# Recognition of a BrnT family toxin by a nanobody

An exposed strand edge, a patch of hydrophobic side chains and a rim of acidic loops make different demands on a binding partner. Backbone groups need well-aligned hydrogen bonds, nonpolar surfaces need a matching shape, and carboxylates need either water or a compensating partner. All these features meet at one site on a BrnT family toxin from Alphaproteobacteria, the target here for a nanobody (VHH).

Target sequence, possibly a single domain of the protein: MKIAFDPAKDASNIAKHGLSLGGFHGFDTDVVAIVDDRFDYGETRFQARGRINGIGYCVIYVETDEGVRVISVRRAHDKEMRRYE

Starting nanobody: QVQLQESGGGLVQAGGSLRLSCTYSGQRVIILRMGWFRQAPGKERETVATILMHIRVTQYADAVKGRFTISRDNAKDTVYLEMNSLKPEDTAVYYCASRTVGSPPGEYDNWGQGTQVTVSS

Predicted starting complex, target first:
């Protein structure tokens, strides 16, 4: 399975959130995804919120024929996590 | 090719619980997503719950959210569907399916034979 990302999106994510997309390798527990329909992206994007080493993250991704392509990763505070946990 | 075997179906009263199991046989192909589907008589097959195996992301049909939980046990090569607070409308044949590397998203390329779940009033 491939966890891919666009280098331009990675640079943008580091600039915005201080996190590399290449650092995401999955969540520590099973978490629910929802469709990200905030905009028309021209593709189906999903949001998932979960914990990695106790820290909450929100990840946006697209499914591919080889796995996933990660669009963004940011930290999610406990208030946000409670809405989705 | 992945081989899938469901078990755990049966007859249960409304409000009861069941756990379905789907054992997948080791193959040289990589499984990306597993799912549970169901088909009631006279209805189209519908998605119940799915799990993206690598990053641990799940999705549920609205009708089962909060009542059903998909999970996996990698040591036993098994995916489960825990079904709680069962209703008569959950009555269906339940199928396990897998999507492997190379298959388009949303297309499942291996299916089990199905297990009957019957919920009585």
């Amino acid at each position: 399975m491939k966890i891919a990302f666009d280098p331009a999106k990675d640079a943008s994510n580091i600039a915005k959130h201080g996190l590399s997309l290449g650092g995401f390798h999955g969540f520590d527990t099973d978490v629910v995804a929802i469709v990200d329909d905030r905009f028309d992206y021209g593709e189906t994007r999903f949001q998932a919120r979960g914990r990695i080493n106790g820290i909450g993250y929100c990840v946006i991704y697209v499914e591919t024929d080889e796995g996933v392509r990660v669009i963004s990763v940011r930290r999610a505070h406990d208030k946000e996590m409670r809405r989705y946990e | 090719q992945v081989q899938l075997q469901e078990s755990g179906g049966g007859l249960v009263q409304a409000g009861g619980s069941l756990r379905l199991s789907c054992t997948y046989s080791g193959q040289r192909v990589i499984i990306l997503r597993m799912g549970w589907f169901r088909q009631a008589p006279g209805k189209e097959r519908e998605t119940v719950a799915t799990i993206l195996m690598h990053i641990r992301v799940t999705q549920y049909a609205d009708a089962v959210k909060g009542r059903f939980t998909i999970s996996r046990d990698n040591a036993k090569d098994t995916v489960y569907l825990e079904m709680n607070s069962l209703k008569p409308e959950d009555t269906a044949v339940y199928y396990c399916a897998s999507r492997t590397v190379g298959s388009p998203p949303g297309e499942y390329d291996n299916w089990g034979q199905g297990t009957q779940v019957t919920v009585s009033s």

All structures and effects on binding described here come from a structure prediction model, not from experiment. Each candidate is made from the best design so far, called the parent, and compared with it. Residues are numbered sequentially along each chain, without an antibody numbering scheme.

## Leucine 32 to aspartate and valine 101 to isoleucine

Changing leucine 32 to aspartate in CDR1 and valine 101 to isoleucine in CDR3 is predicted to weaken binding. Leu32 lies against target Met1, Glu66 and Gly67, whereas aspartate keeps only Met1. Ile101 reaches target Met1 and Glu66, but binder Arg99 loses its bonds to target Glu63 and Thr64. A carboxylate beside an acidic loop may be costly, although the two substitutions cannot be judged separately here.

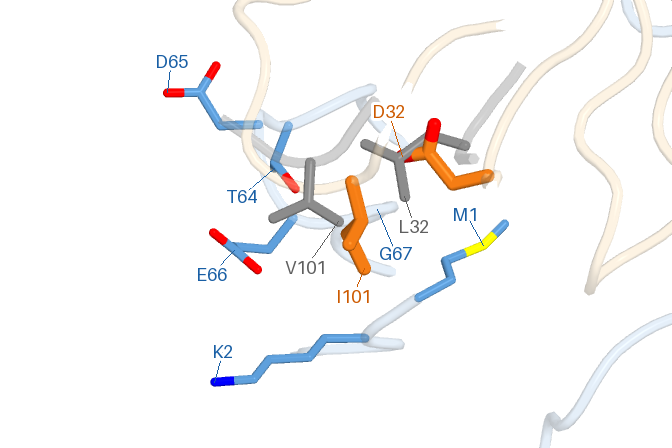
Leucine 32 to aspartate and valine 101 to isoleucine near target Met1, Glu66 and Gly67, with old side chains gray, new ones orange and target residues blue. Throughout, dashed lines are the polar contacts of just the one model drawn; the description keeps to bonds found in a majority of the models.

## Arginine 99 to leucine

The calculation disfavors arginine 99 to leucine in CDR3. Arginine forms a salt bridge with target Glu63 and a hydrogen bond to the backbone of Thr64. Leucine can make neither and finds no lasting contact, while binder Pro105 also loses its hold on both residues. The arginine appears to help anchor CDR3.

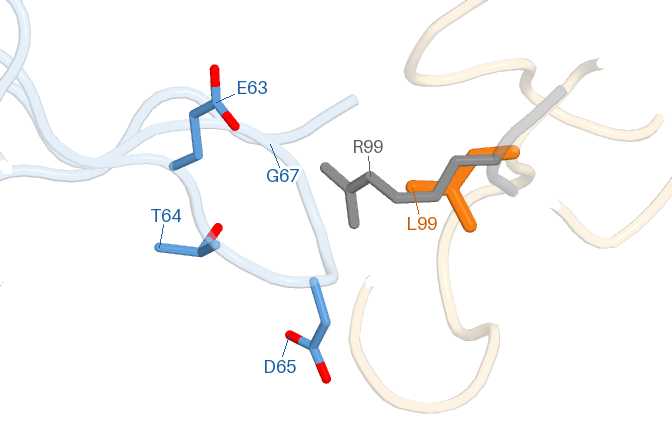
Arginine 99 to leucine beside target Glu63 and Thr64.

## Valine 57 to arginine and threonine 58 to valine

A candidate combining valine 57 to arginine with threonine 58 to valine, both in CDR2, is predicted to bind far more weakly. In the parent, Val57 sits among target Phe27, Ala33 and Ala48, and Thr58 pairs with the backbone of target Val31 and Ala33. The model cannot place the candidate reliably. Forcing a long, charged side chain into a nonpolar hollow is a plausible cause, but either substitution could contribute.

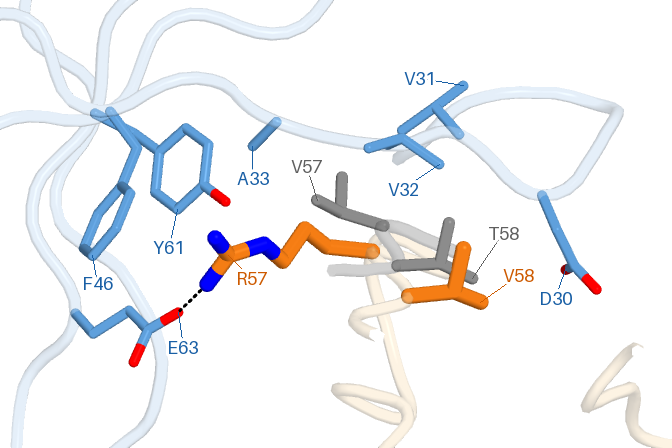
Valine 57 to arginine and threonine 58 to valine along target Val31, Val32 and Ala33.

## Valine 101 to leucine

With valine 101 to leucine, the modelled interface deteriorates. Valine only grazes target Asp65 and Glu66. Leucine rests against Glu66, while binder Ile30 loses contact with target Met1. Extra hydrocarbon probably gains little beside carboxylates that are well served by water.

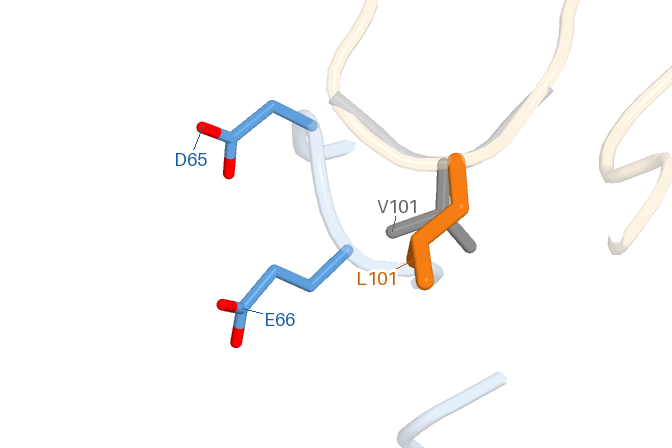
Valine 101 to leucine next to target Asp65 and Glu66.

## Glycine 102 to serine

Glycine 102 to serine in CDR3 is strongly disfavored by the calculation. The glycine makes a main-chain hydrogen bond with the backbone of target Asp65, and with serine no dependable binding geometry emerges. This close approach may leave no room for a side chain, or may require backbone angles that glycine adopts most easily.

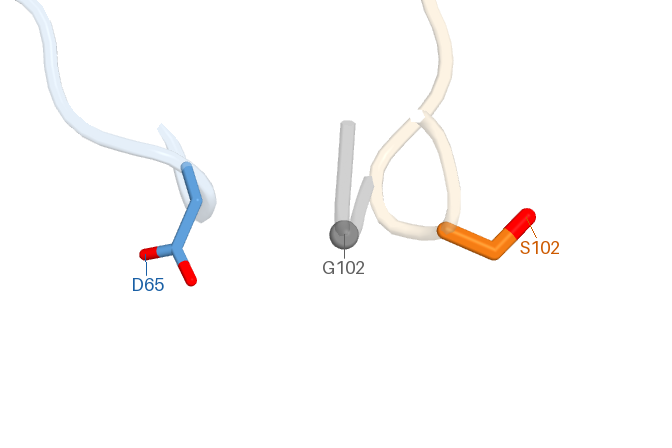
Glycine 102 to serine near target Asp65, with the candidate superimposed on the parent's pose.

## Leucine 32 to tyrosine

Weaker binding is predicted for leucine 32 to tyrosine. The ring keeps contact with target Met1 and Gly67, and the residue adds a hydrogen bond to the Gly67 backbone, but contact with Glu66 disappears. Although binder Gln59 gains a hydrogen bond to target Glu63, binder Arg99 loses its links to Glu63 and Thr64. The new bonds seem not to repay the disturbance around them.

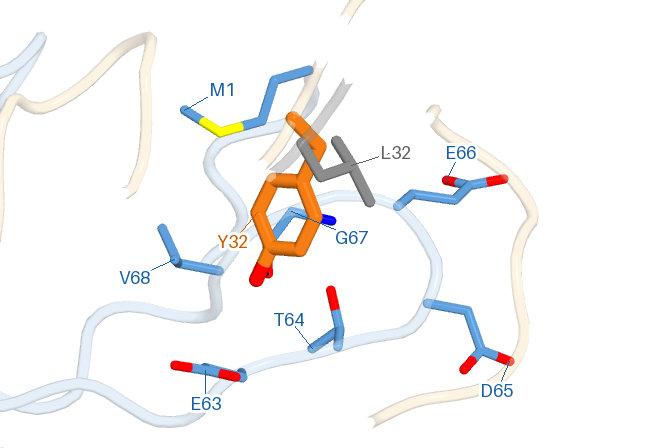
Leucine 32 to tyrosine among target Met1, Glu63, Glu66 and Gly67.

## Valine 101 to glutamate and serine 103 to threonine

Together, valine 101 to glutamate and serine 103 to threonine are predicted to strengthen binding, and this candidate becomes the parent. Before and after, both CDR3 positions merely brush the target, 101 at Asp65 and Glu66 and 103 at Asp65. Binder Ile30 loses contact with target Met1. These contacts do not explain the gain, which is unexpected for an acid placed near other acids, and neither substitution can be credited alone.

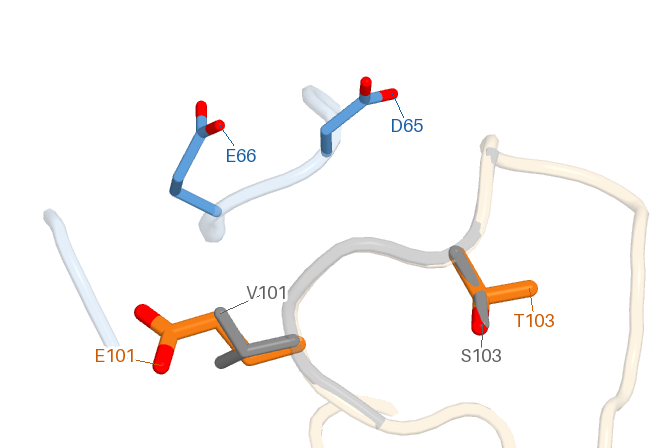
Valine 101 to glutamate and serine 103 to threonine beside target Asp65 and Glu66.

## Isoleucine 51 to valine

The modelled interface improves with isoleucine 51 to valine in CDR2, and the substitution is carried forward. Either residue makes only glancing contact with target Asp30, but binder Thr58 now settles against that aspartate. Trimming the side chain may act indirectly, by letting CDR2 sit more comfortably along the target.

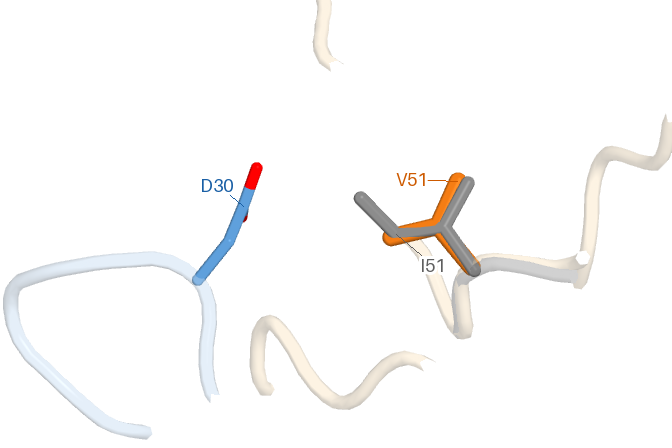
Isoleucine 51 to valine near target Asp30.

## Proline 105 to phenylalanine

Proline 105 to phenylalanine in CDR3 is predicted to weaken binding. Proline rests on target Glu63 and Thr64. Phenylalanine keeps Glu63 and adds a hydrogen bond from its backbone to target Asp65, but gives up Thr64. The compact proline ring may fit better, or may help by restricting the loop's conformation.

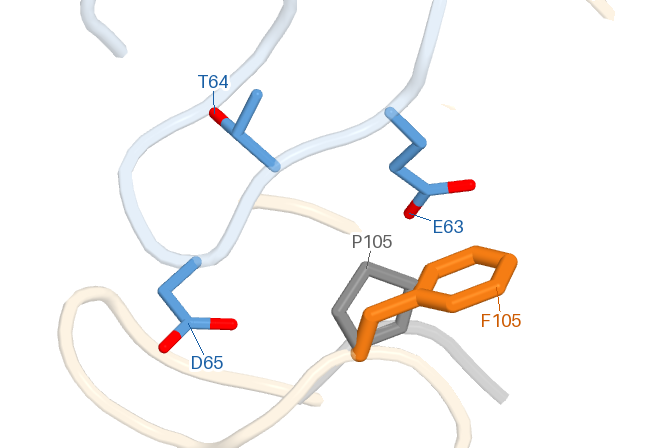
Proline 105 to phenylalanine against target Glu63, Thr64 and Asp65.

## Histidine 54 to leucine

Predicted binding is essentially unchanged by histidine 54 to leucine in CDR2, so the parent stays. Histidine touches target Met1 and Ile3, whereas leucine touches Lys2 and Ile3. Elsewhere, gains such as binder Ile55 meeting target Tyr61 accompany the separation of binder Leu32 from Met1. The target's N-terminus seems to accept alternative packing arrangements.

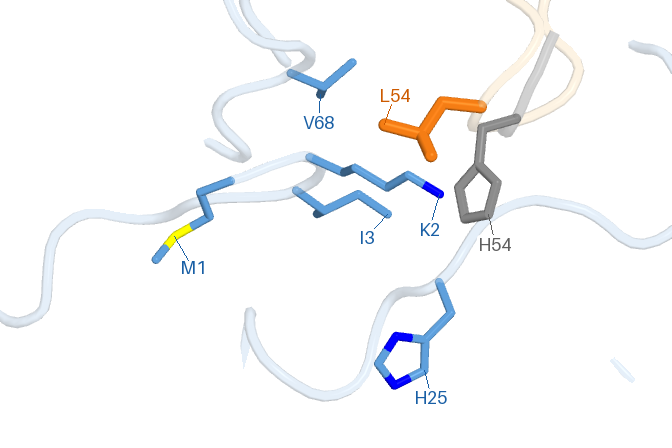
Histidine 54 to leucine beside target Met1, Lys2 and Ile3.

## Threonine 58 to tryptophan

The candidate bearing threonine 58 to tryptophan is predicted to bind much more weakly. Backbone pairing with target Val31 and Ala33 survives, and the indole spreads over Asp30, Val31 and Val32. What disappears is the hydrogen bond from the threonine side chain to the Val31 backbone. A small hydroxyl group that satisfies the strand edge is apparently worth more than broad contact, though the bulk of tryptophan may carry its own cost.

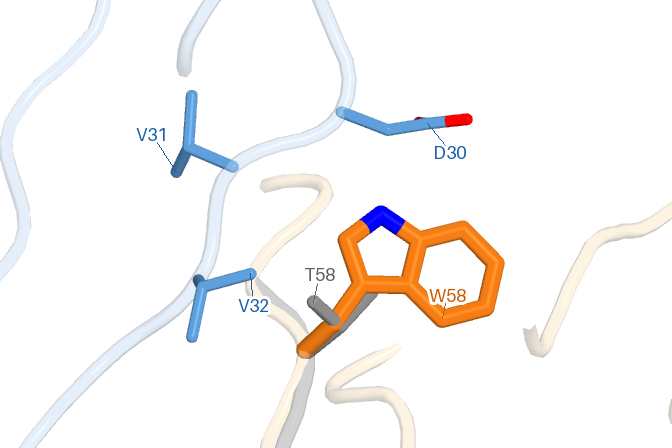
Threonine 58 to tryptophan over target Asp30, Val31 and Val32.

## Leucine 32 to phenylalanine

Leucine 32 to phenylalanine is disfavored by the calculation. The ring retains target Met1, Glu66 and Gly67 as neighbors, yet binder Ile55 loses target Val68 and binder Glu101 loses a contact that it makes with Glu66 in the current parent. Taken with tyrosine, this suggests that an aromatic ring here is accommodated at the expense of contacts elsewhere.

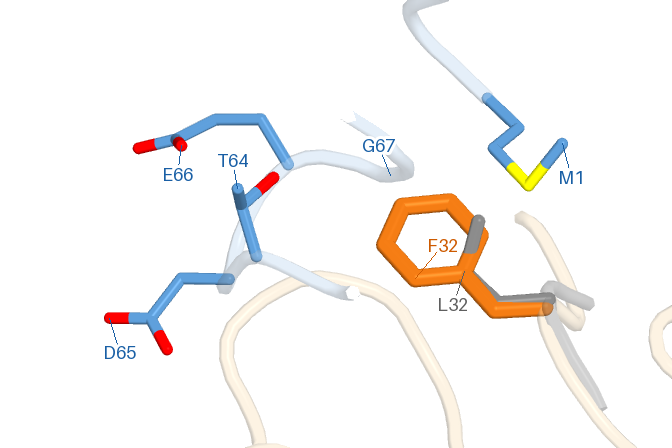
Leucine 32 to phenylalanine among target Met1, Glu66 and Gly67.

## Valine 57 to leucine

On changing valine 57 to leucine, the modelled interface deteriorates sharply. Valine fits against target Phe27, Ala33, Ala48 and Tyr61, while leucine trades the alanines for Val31. Nearby, binder Ile55 loses both its contact with target Phe24 and its backbone hydrogen bond to Phe27. Since both side chains are hydrophobic, shape is the likely issue: the longer leucine may push the neighboring backbone out of place.

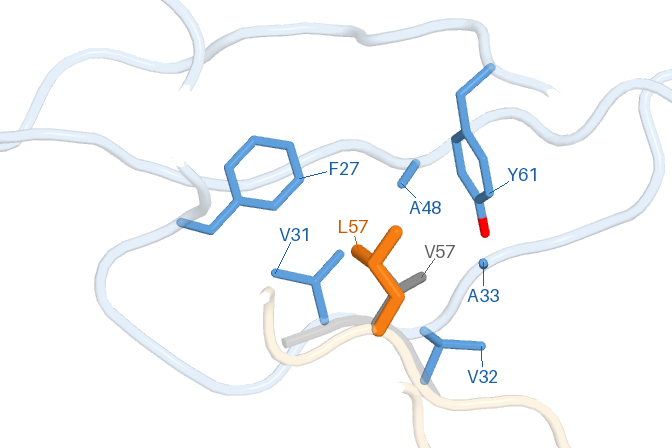
Valine 57 to leucine surrounded by target Phe27, Val31, Ala33, Ala48 and Tyr61.

## Leucine 52 to serine

The calculation is indifferent to leucine 52 to serine in CDR2, and the substitution is not retained. Leucine touches target Met1, whereas serine has no persistent partner. Binder Leu32 and His54 also leave Met1, while binder Ile30 and His54 pick up target Lys2. These and other shifts may roughly cancel.

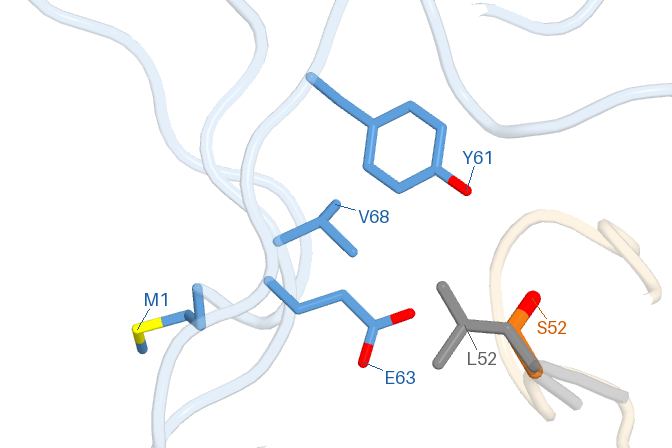
Leucine 52 to serine near target Met1, Tyr61 and Val68.

## Isoleucine 30 to methionine

Isoleucine 30 to methionine in CDR1 leaves predicted binding about the same, and the parent is kept. Isoleucine only skims target Met1, and methionine makes no stable contact, so there is probably little to lose. Binder Glu101 also parts from target Glu66 without evident cost.

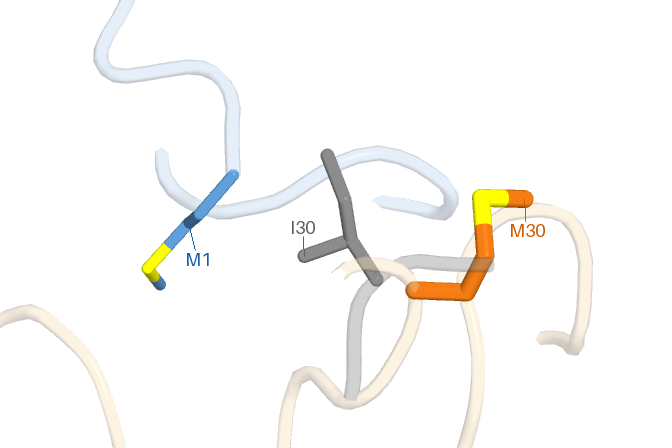
Isoleucine 30 to methionine near target Met1.

## Isoleucine 30 to valine and histidine 54 to leucine

Pairing isoleucine 30 to valine with histidine 54 to leucine is neither favored nor disfavored by the calculation, and the pair is not carried forward. Both new side chains meet target Lys2 instead of Met1, and position 54 keeps target Ile3. As with Leu54 alone, binder Ile55 gains target Tyr61 and binder Leu32 loses Met1, again suggesting a tolerant margin of the interface.

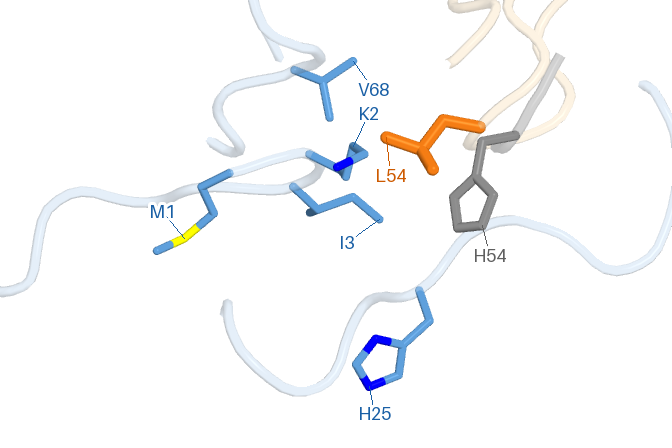
Histidine 54 to leucine in the paired candidate, beside target Met1, Lys2 and Ile3.

## Arginine 33 to lysine

With arginine 33 to lysine in CDR1, the nanobody is predicted to bind more tightly, and the substitution is kept. Lysine preserves the salt bridge to target Glu63 and also lies against that residue, although binder Arg56 loses its close packing with target Asp30. The slimmer, flexible side chain may deliver the same charge with a better fit.

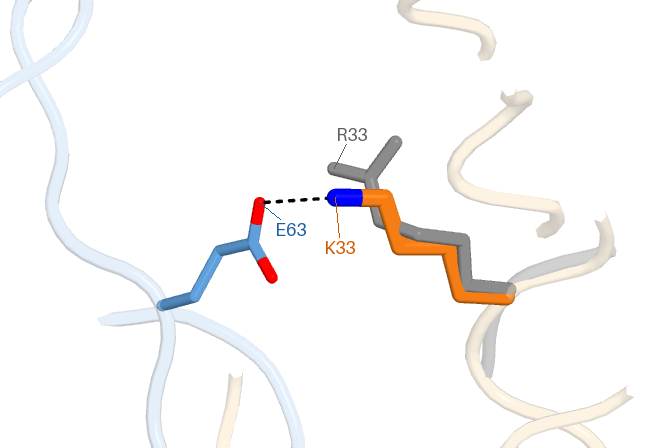
Arginine 33 to lysine facing target Glu63.

## The resulting nanobody

The best design overall carries arginine 33 to lysine, isoleucine 51 to valine, valine 101 to glutamate and serine 103 to threonine. It is predicted to bind far more tightly than the starting nanobody, and its interface is modelled with confidence.

Final sequence: QVQLQESGGGLVQAGGSLRLSCTYSGQRVIILKMGWFRQAPGKERETVATVLMHIRVTQYADAVKGRFTISRDNAKDTVYLEMNSLKPEDTAVYYCASRTEGTPPGEYDNWGQGTQVTVSS

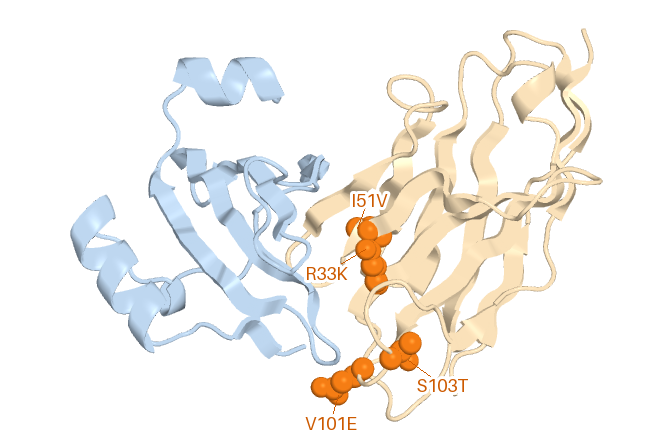
The whole final complex, with the target pale blue, the binder pale orange and side chains that differ from the start as orange spheres.

## What the target asks of a binder

The predictions favor a CDR2 that follows the target's backbone closely. Binder Ile55, Arg56 and Thr58 make main-chain hydrogen bonds with target Phe27, Val31 and Ala33, while binder Ile55 and Val57 occupy the adjoining hydrophobic surface. Position 57 is best served by a small, branched, nonpolar side chain, and position 58 by a small one bearing a hydroxyl. Leucine at 57 and tryptophan at 58 are each heavily penalized.

Around this core, the favored design meets acids with positive charge: binder Lys33 and Arg99 pair with target Glu63, and binder Arg56 and Arg72 with target Asp30. Along the target segment from Glu63 to Gly67, the calculation prefers the binder's aliphatic Leu32, minimal Gly102 and compact Pro105. It also favors binder Val51, and Glu101 with Thr103 as a pair, for reasons that direct contacts leave unclear. Binder positions 30, 52 and 54 tolerate the substitutions tried.

The predictions argue against aromatic rings at 32 or 105, a larger hydrophobic residue at 101, a side chain at 102 and loss of the charge at 99. At this site, added bulk is a poor exchange for backbone pairing, close fit and well-placed salt bridges.